Engineer: The target is a DUF1987 domain-containing protein from Crenobacter sp. SG2303, possibly just one domain of it: MQNVYLAATSATPEVDFRFDSHRMSLKGESYPENAQAFYGPLLDAVGSYLAACRGANIQIDVQLAYFNSSSTKLLMSLFEQFNQAALAGNHVVVNWFHDEEDDTILEFGEEIAEDYPALELLTQALV

The starting design is a 66-residue minibinder: SKEERLAVQLKLLFGSIAEGDMKEAAFHVRFMRRYPKRYPGYEEMAEEEETEIEARLAELEGEQEQ

Predicted starting complex, target first:
């Protein structure tokens, strides 16, 4: 499985998917005009990676200072895939980073944890 | 920038309206209304569109589709 790296832009996050080490990250801001075009290939790559995972220790770090409505939909699809992988016997840790004063980002992470309870979602306050 | 963030959201909203996808349009409205600190001034820009979107959604939901 090929690792995926995309450099950040002003409207899209850095993507660093190291499938060979079971470590993935998203960092920056997300408000692409076409979220499906940006996230679609990433969802496909993650889906293929997860289909091959058997009892793996998987970690994804999400550090998005901002994400818009269309990005929210694609992020939920991403976490649905990770949740299914966790239900299939993998250990999936999500590190959810939020600015200490940004209740919006924290609240969304709590909603992910409620919707996808097989994930070990850990909120990480940025100071 | 905050201006770029709002501009993209408005393009998504008005694009959905132009395509006649009122469920998608309503999703963008609800998102911006849920996080008002992120979208200052939004209410003043889209008040008429919100009224039309809500009326159209009420018609669709009144059909009781499962």

Where do they meet?

Analyst: The binder's first helix lies against target loop residues E29, Y31, E33, Y66 and N68. Its second helix and the following loop reach target Y66, N68, S69, K73, T104 and E111. All structures and binding changes here come from computation, with no measurement to confirm them.

Engineer: The first candidate swaps A to L at position 46, in the binder's third helix. A46 has no steady target contact.

Analyst: It ranks far better and becomes the working design. L46 makes no steady contact either. Elsewhere, binder S1 gains a backbone hydrogen bond to target Y31 and binder L12 meets target S70, while binder Q9 leaves target N68 and binder Y39 stops packing against target Y66. The effect is presumably indirect, perhaps through better packing between the binder's helices.

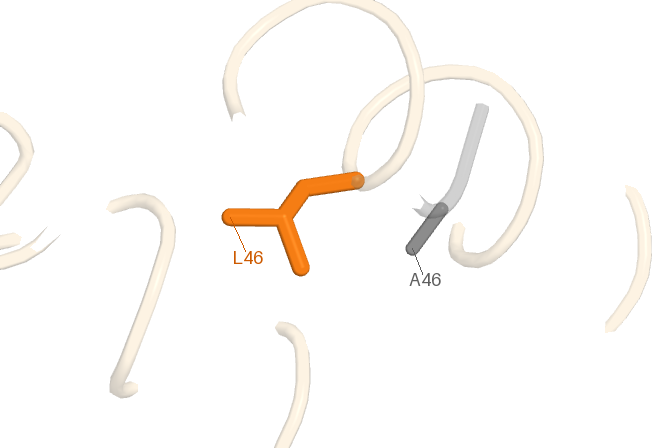
A to L at position 46, with the old binder overlaid on the new pose and no target residue close enough to draw; close-ups show old side chains gray, new ones orange and target residues blue. In every panel, a dashed line is a polar contact in that particular model; the description keeps to bonds found in a majority of the models.

Engineer: What about V to A at position 8? This first-helix valine rests against target Y31 and E33.

Analyst: That is predicted to weaken binding greatly. A8 keeps Y31 but loses E33, and a new salt bridge from binder R38 to target D102 doesn't compensate. Alanine probably leaves the space underfilled.

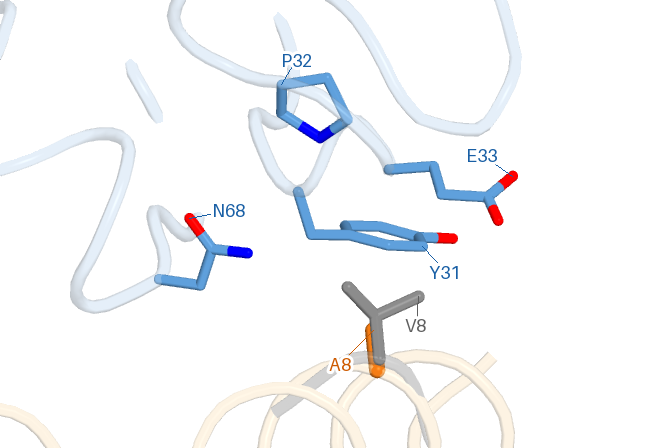
V to A at position 8, beside target Y31, P32, E33 and N68.

Engineer: Take E to K at position 4 with F to S at position 27. E4 hydrogen-bonds to and leans on target Y31; F27, in the second helix, covers target S69 and K73.

Analyst: The pair ranks far worse. K4 only grazes Y31, and S27 hardly reaches K73. Losing either the hydrogen-bond acceptor or the broad ring could be responsible.

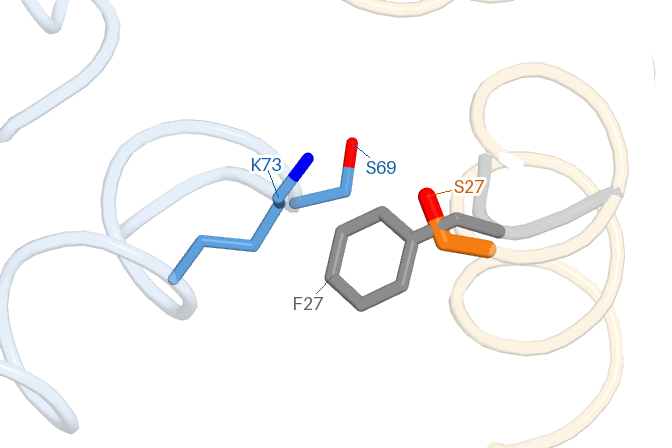
F to S at position 27, with target S69 and K73.

Engineer: And S to N at position 1, where the binder's backbone hydrogen-bonds to target Y31?

Analyst: The ranking is essentially unchanged, so S1 stays. N1 merely brushes Y31, suggesting that this terminal bond contributes little.

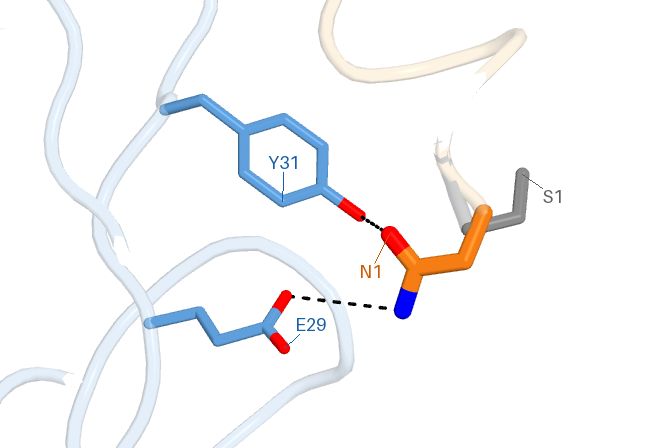
S to N at position 1, near target E29 and Y31.

Engineer: Suppose we swap F to Y at position 27 and Y to F at position 35. F27 lies on target S69 and K73, and Y35, in the loop, on target T104.

Analyst: This is a better predicted binder, and both swaps enter the working design. Y27 keeps the packing and adds a hydrogen bond to the S69 backbone. F35 touches T104 and now target F108, which binder F31 also reaches. A hydroxyl may suit the polar backbone and a bare ring the greasier patch, but the credit can't be divided.

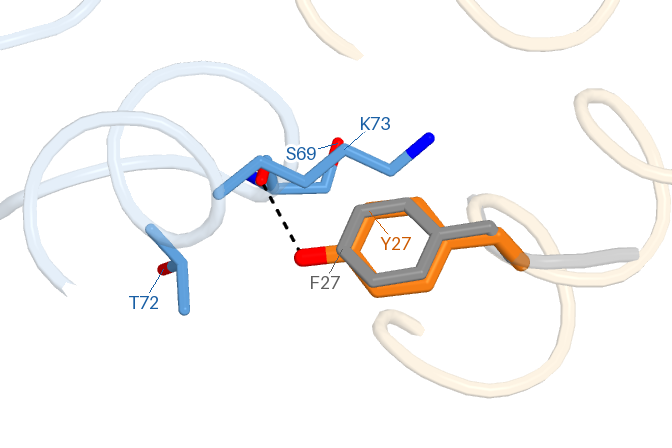
F to Y at position 27, with target S69, T72 and K73.

Engineer: How about F to L at position 35 and K to H at position 37? F35 sits against target T104 and F108, while K37 just skims target D103.

Analyst: Together they rank far worse, and no reliable pose emerges. Leucine may cover the patch less well than a ring, though removing a positive charge near D103 could also matter.

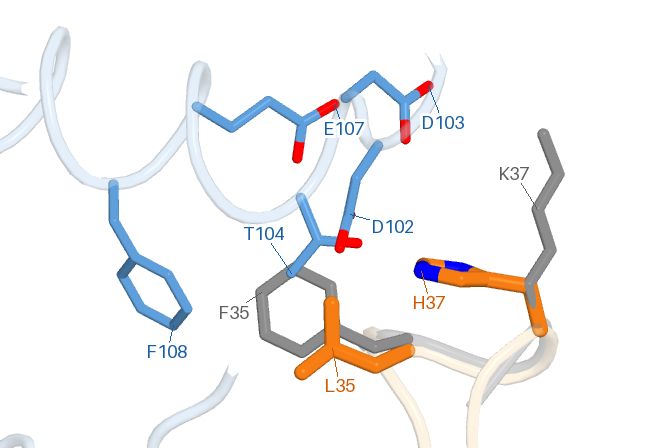
F to L at position 35 and K to H at position 37, overlaid on the earlier pose near target D103, T104 and F108.

Engineer: Consider F to L at position 31 alone. This second-helix ring contacts target N68, S69 and F108.

Analyst: Predicted binding weakens sharply. L31 touches S69 and target T72 but loses N68 and F108. Being hydrophobic is apparently not enough; a broad, flat face seems to fit better.

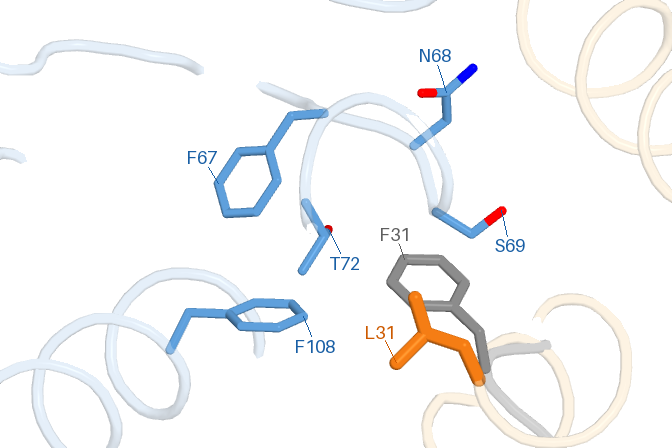
F to L at position 31, among target N68, S69, T72 and F108.

Engineer: What does Y to H at position 27 do? Y27 covers target S69 and K73 and bonds to the S69 backbone.

Analyst: It gives a far poorer predicted binder with an uncertain placement. Histidine is smaller and more polar, so it probably offers neither the packing surface of a six-membered ring nor the reach of tyrosine's hydroxyl.

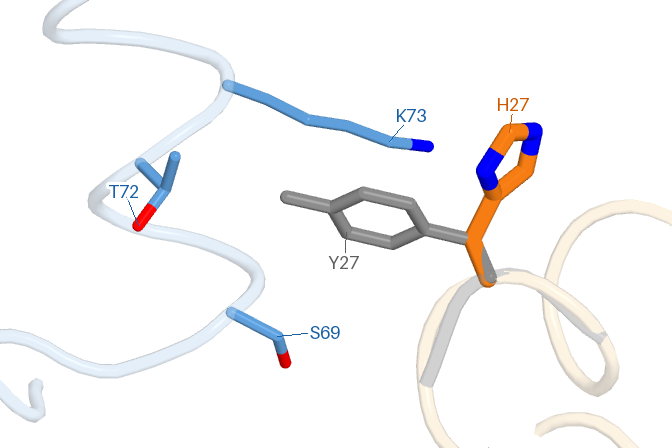
Y to H at position 27, overlaid on the earlier pose beside target S69, T72 and K73.

Engineer: In the first helix, take V to L at position 8 and L to K at position 12. V8 touches target Y31 and E33, and L12 touches target S70.

Analyst: The candidate ranks far worse and has no dependable pose. Leucine might crowd the space valine fills, or lysine might bring charge into a nonpolar contact.

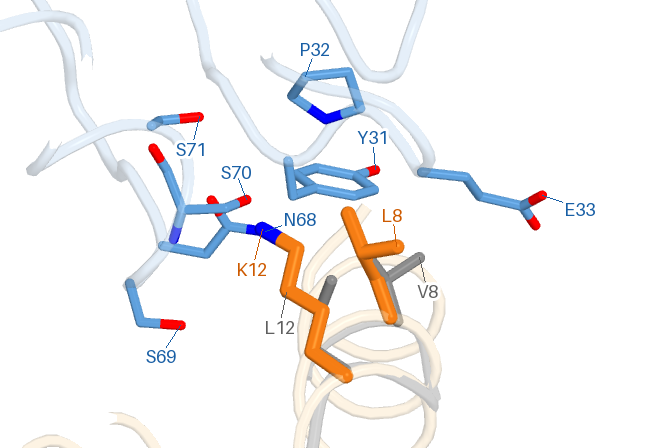
V to L at position 8 and L to K at position 12, overlaid on the earlier pose near target Y31, E33 and S70.

Engineer: Now Y to I at position 27 with F to V at position 35. Y27 meets target S69 and K73; F35 meets target T104 and F108.

Analyst: These are predicted to weaken binding substantially, leaving the pose unclear. Compact, branched side chains likely can't span the same surfaces as rings, though neither swap is isolated.

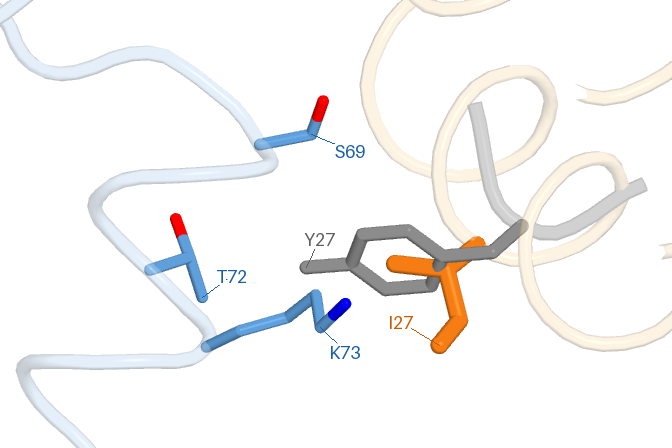
Y to I at position 27, with target S69, T72 and K73.

Engineer: What of E to R at position 24 and K to Q at position 37? E24, in the second helix, forms a salt bridge with target K73, and K37 sits at the edge of target D103.

Analyst: They rank far worse, with no trustworthy placement. Arginine would face a like charge in K73, a plausible cause. But position 37 again loses its lysine, so it may share the blame.

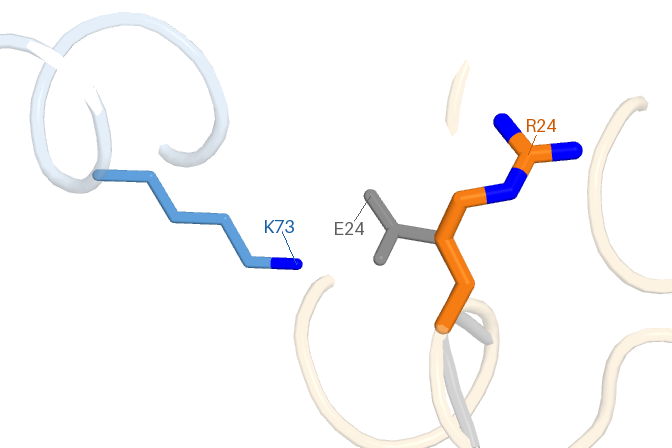
E to R at position 24, overlaid on the earlier pose opposite target K73.

Engineer: Take R to T at position 38. This loop arginine lies along target Y66 and T104 and hydrogen-bonds to the backbone of target F67.

Analyst: It ranks about level, and the working design keeps R38. T38 retains only Y66, and binder F31 and F35 both lose target F108. Those contacts and the F67 bond therefore look dispensable in this setting.

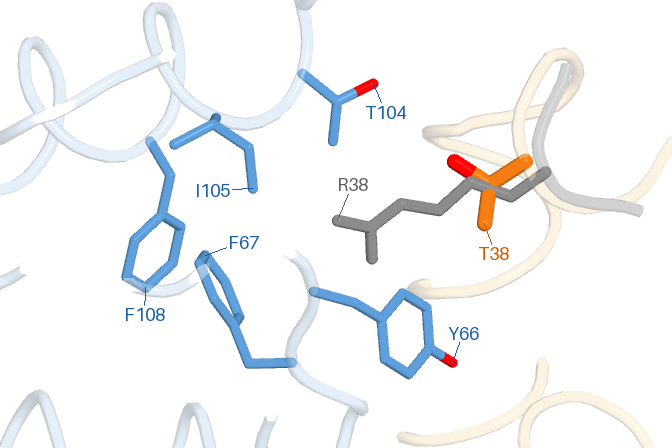
R to T at position 38, near target Y66, F67 and T104.

Engineer: And F to H at position 31, the ring against target N68, S69 and F108?

Analyst: A much poorer predicted binder results. H31 keeps N68 and S69 and even bonds to the S69 backbone, but loses F108. Binder H28 gains packing on S69, while binder E4 stops packing on target Y31. Read with the leucine result, this suggests the position needs a ring that is both large and nonpolar.

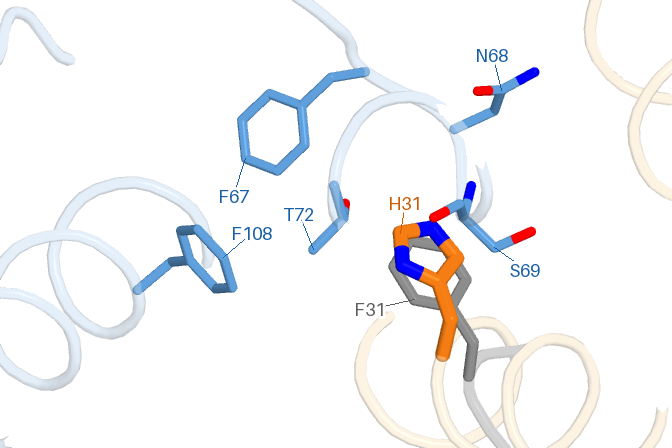
F to H at position 31, among target N68, S69, T72 and F108.

Engineer: Suppose L to W at position 12 comes with H to F at position 28. L12 rests on target S70, and H28 hydrogen-bonds to target S69.

Analyst: That ranks far worse, and the binder's position becomes uncertain. Tryptophan may be too bulky, and phenylalanine can't make histidine's hydrogen bond. Either could explain it.

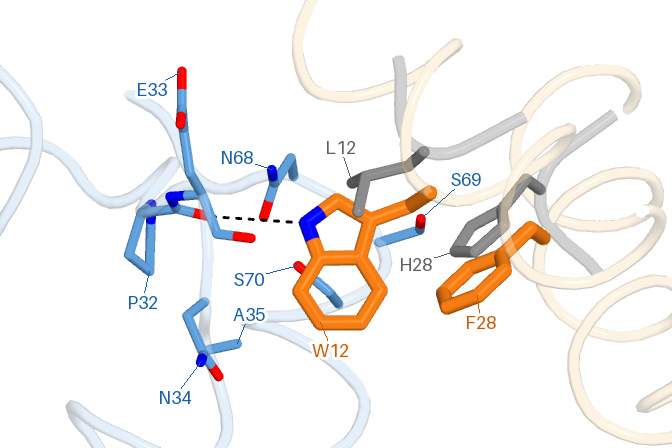
L to W at position 12 and H to F at position 28, near target N68, S69 and S70.

Engineer: What about Q to S at position 9? From the first helix, Q9 hydrogen-bonds to both the side chain and backbone of target S69.

Analyst: This swap alone is predicted to weaken binding severely, and no convincing pose remains. Serine is polar too, but probably too short to stand in for glutamine's amide, which can both donate and accept hydrogen bonds.

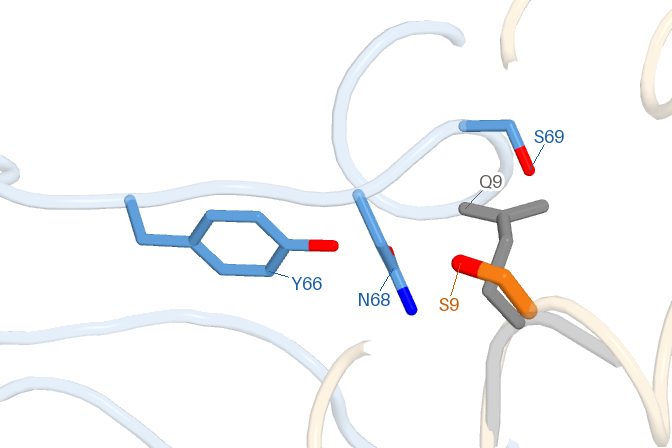
Q to S at position 9, overlaid on the earlier pose near target Y66, N68 and S69.

Engineer: Consider L to A at position 12 and F to K at position 31. L12 contacts target S70; F31 contacts target N68, S69 and F108.

Analyst: The ranking is far worse, without a credible pose. Putting a charge in place of the ring could suffice, given the other swaps at 31, so this says little about alanine at 12.

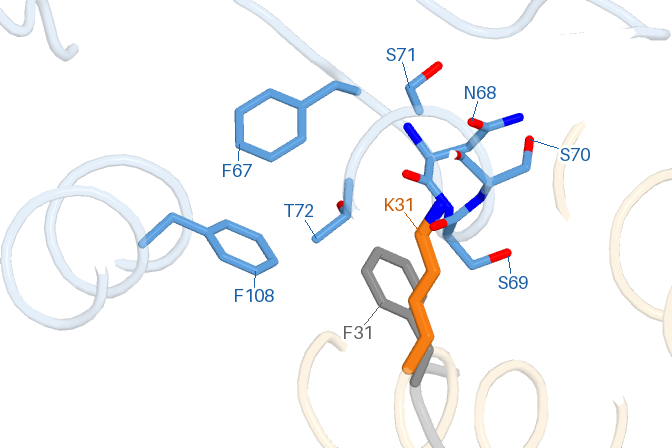
F to K at position 31, overlaid on the earlier pose among target N68, S69 and F108.

Engineer: How about R to K at position 34 and R to M at position 38? R34, in the second helix, forms a salt bridge with target E111. R38 touches target Y66 and T104 and bonds to the F67 backbone.

Analyst: The pair is predicted to strengthen binding, and both swaps are carried forward. K34 preserves the salt bridge. M38 keeps Y66 and T104 without the F67 bond, which threonine also forgoes at no evident cost. A long, uncharged chain may suit that surface, but neither swap is tested alone.

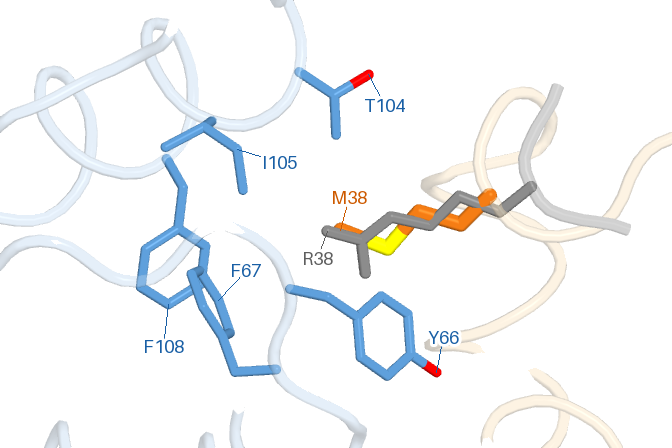
R to M at position 38, near target Y66, F67 and T104.

Engineer: Which design is best overall?

Analyst: That one, which ranks far better than the start and has a confidently predicted interface. It carries Y27, K34, F35, M38 and L46. In its model, binder K37 forms a salt bridge with target D103, and binder F31 touches target T72 in place of F108.

Its sequence is: SKEERLAVQLKLLFGSIAEGDMKEAAYHVRFMRKFPKMYPGYEEMLEEEETEIEARLAELEGEQEQ

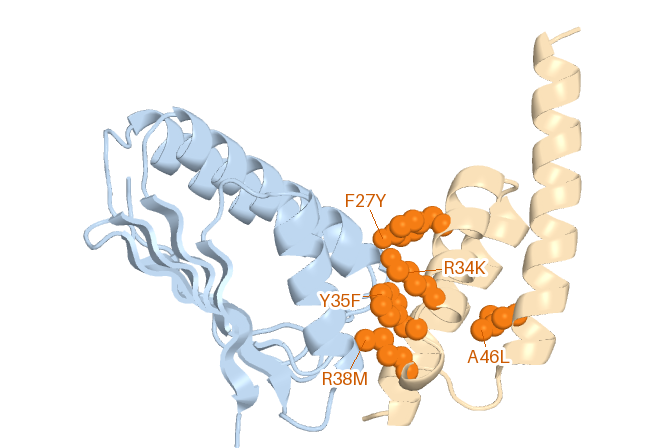
The final complex, with the target pale blue, the binder pale orange and side chains that differ from the start as orange spheres.

Engineer: So what does this target want from a binder?

Analyst: The predictions favor surrounding target S69 with a long amide at binder position 9, tyrosine at 27 and phenylalanine at 31. They also favor valine at 8 against target Y31 and E33, and leucine at 46, away from the interface.

Evidence from paired swaps is less certain, but supports binder L12 by target S70, H28 by S69, F35 on T104 and F108, and M38 on Y66 and T104. It also supports keeping binder E4 by target Y31, and opposite charges at the rim: binder E24, K34 and K37 facing target K73, E111 and D103.

Positions 1 and 38 appear to tolerate some change. The predictions argue against shortening 8 or 9, putting smaller side chains in place of the rings at 27 and 31, and, more tentatively, placing a positive charge opposite target K73.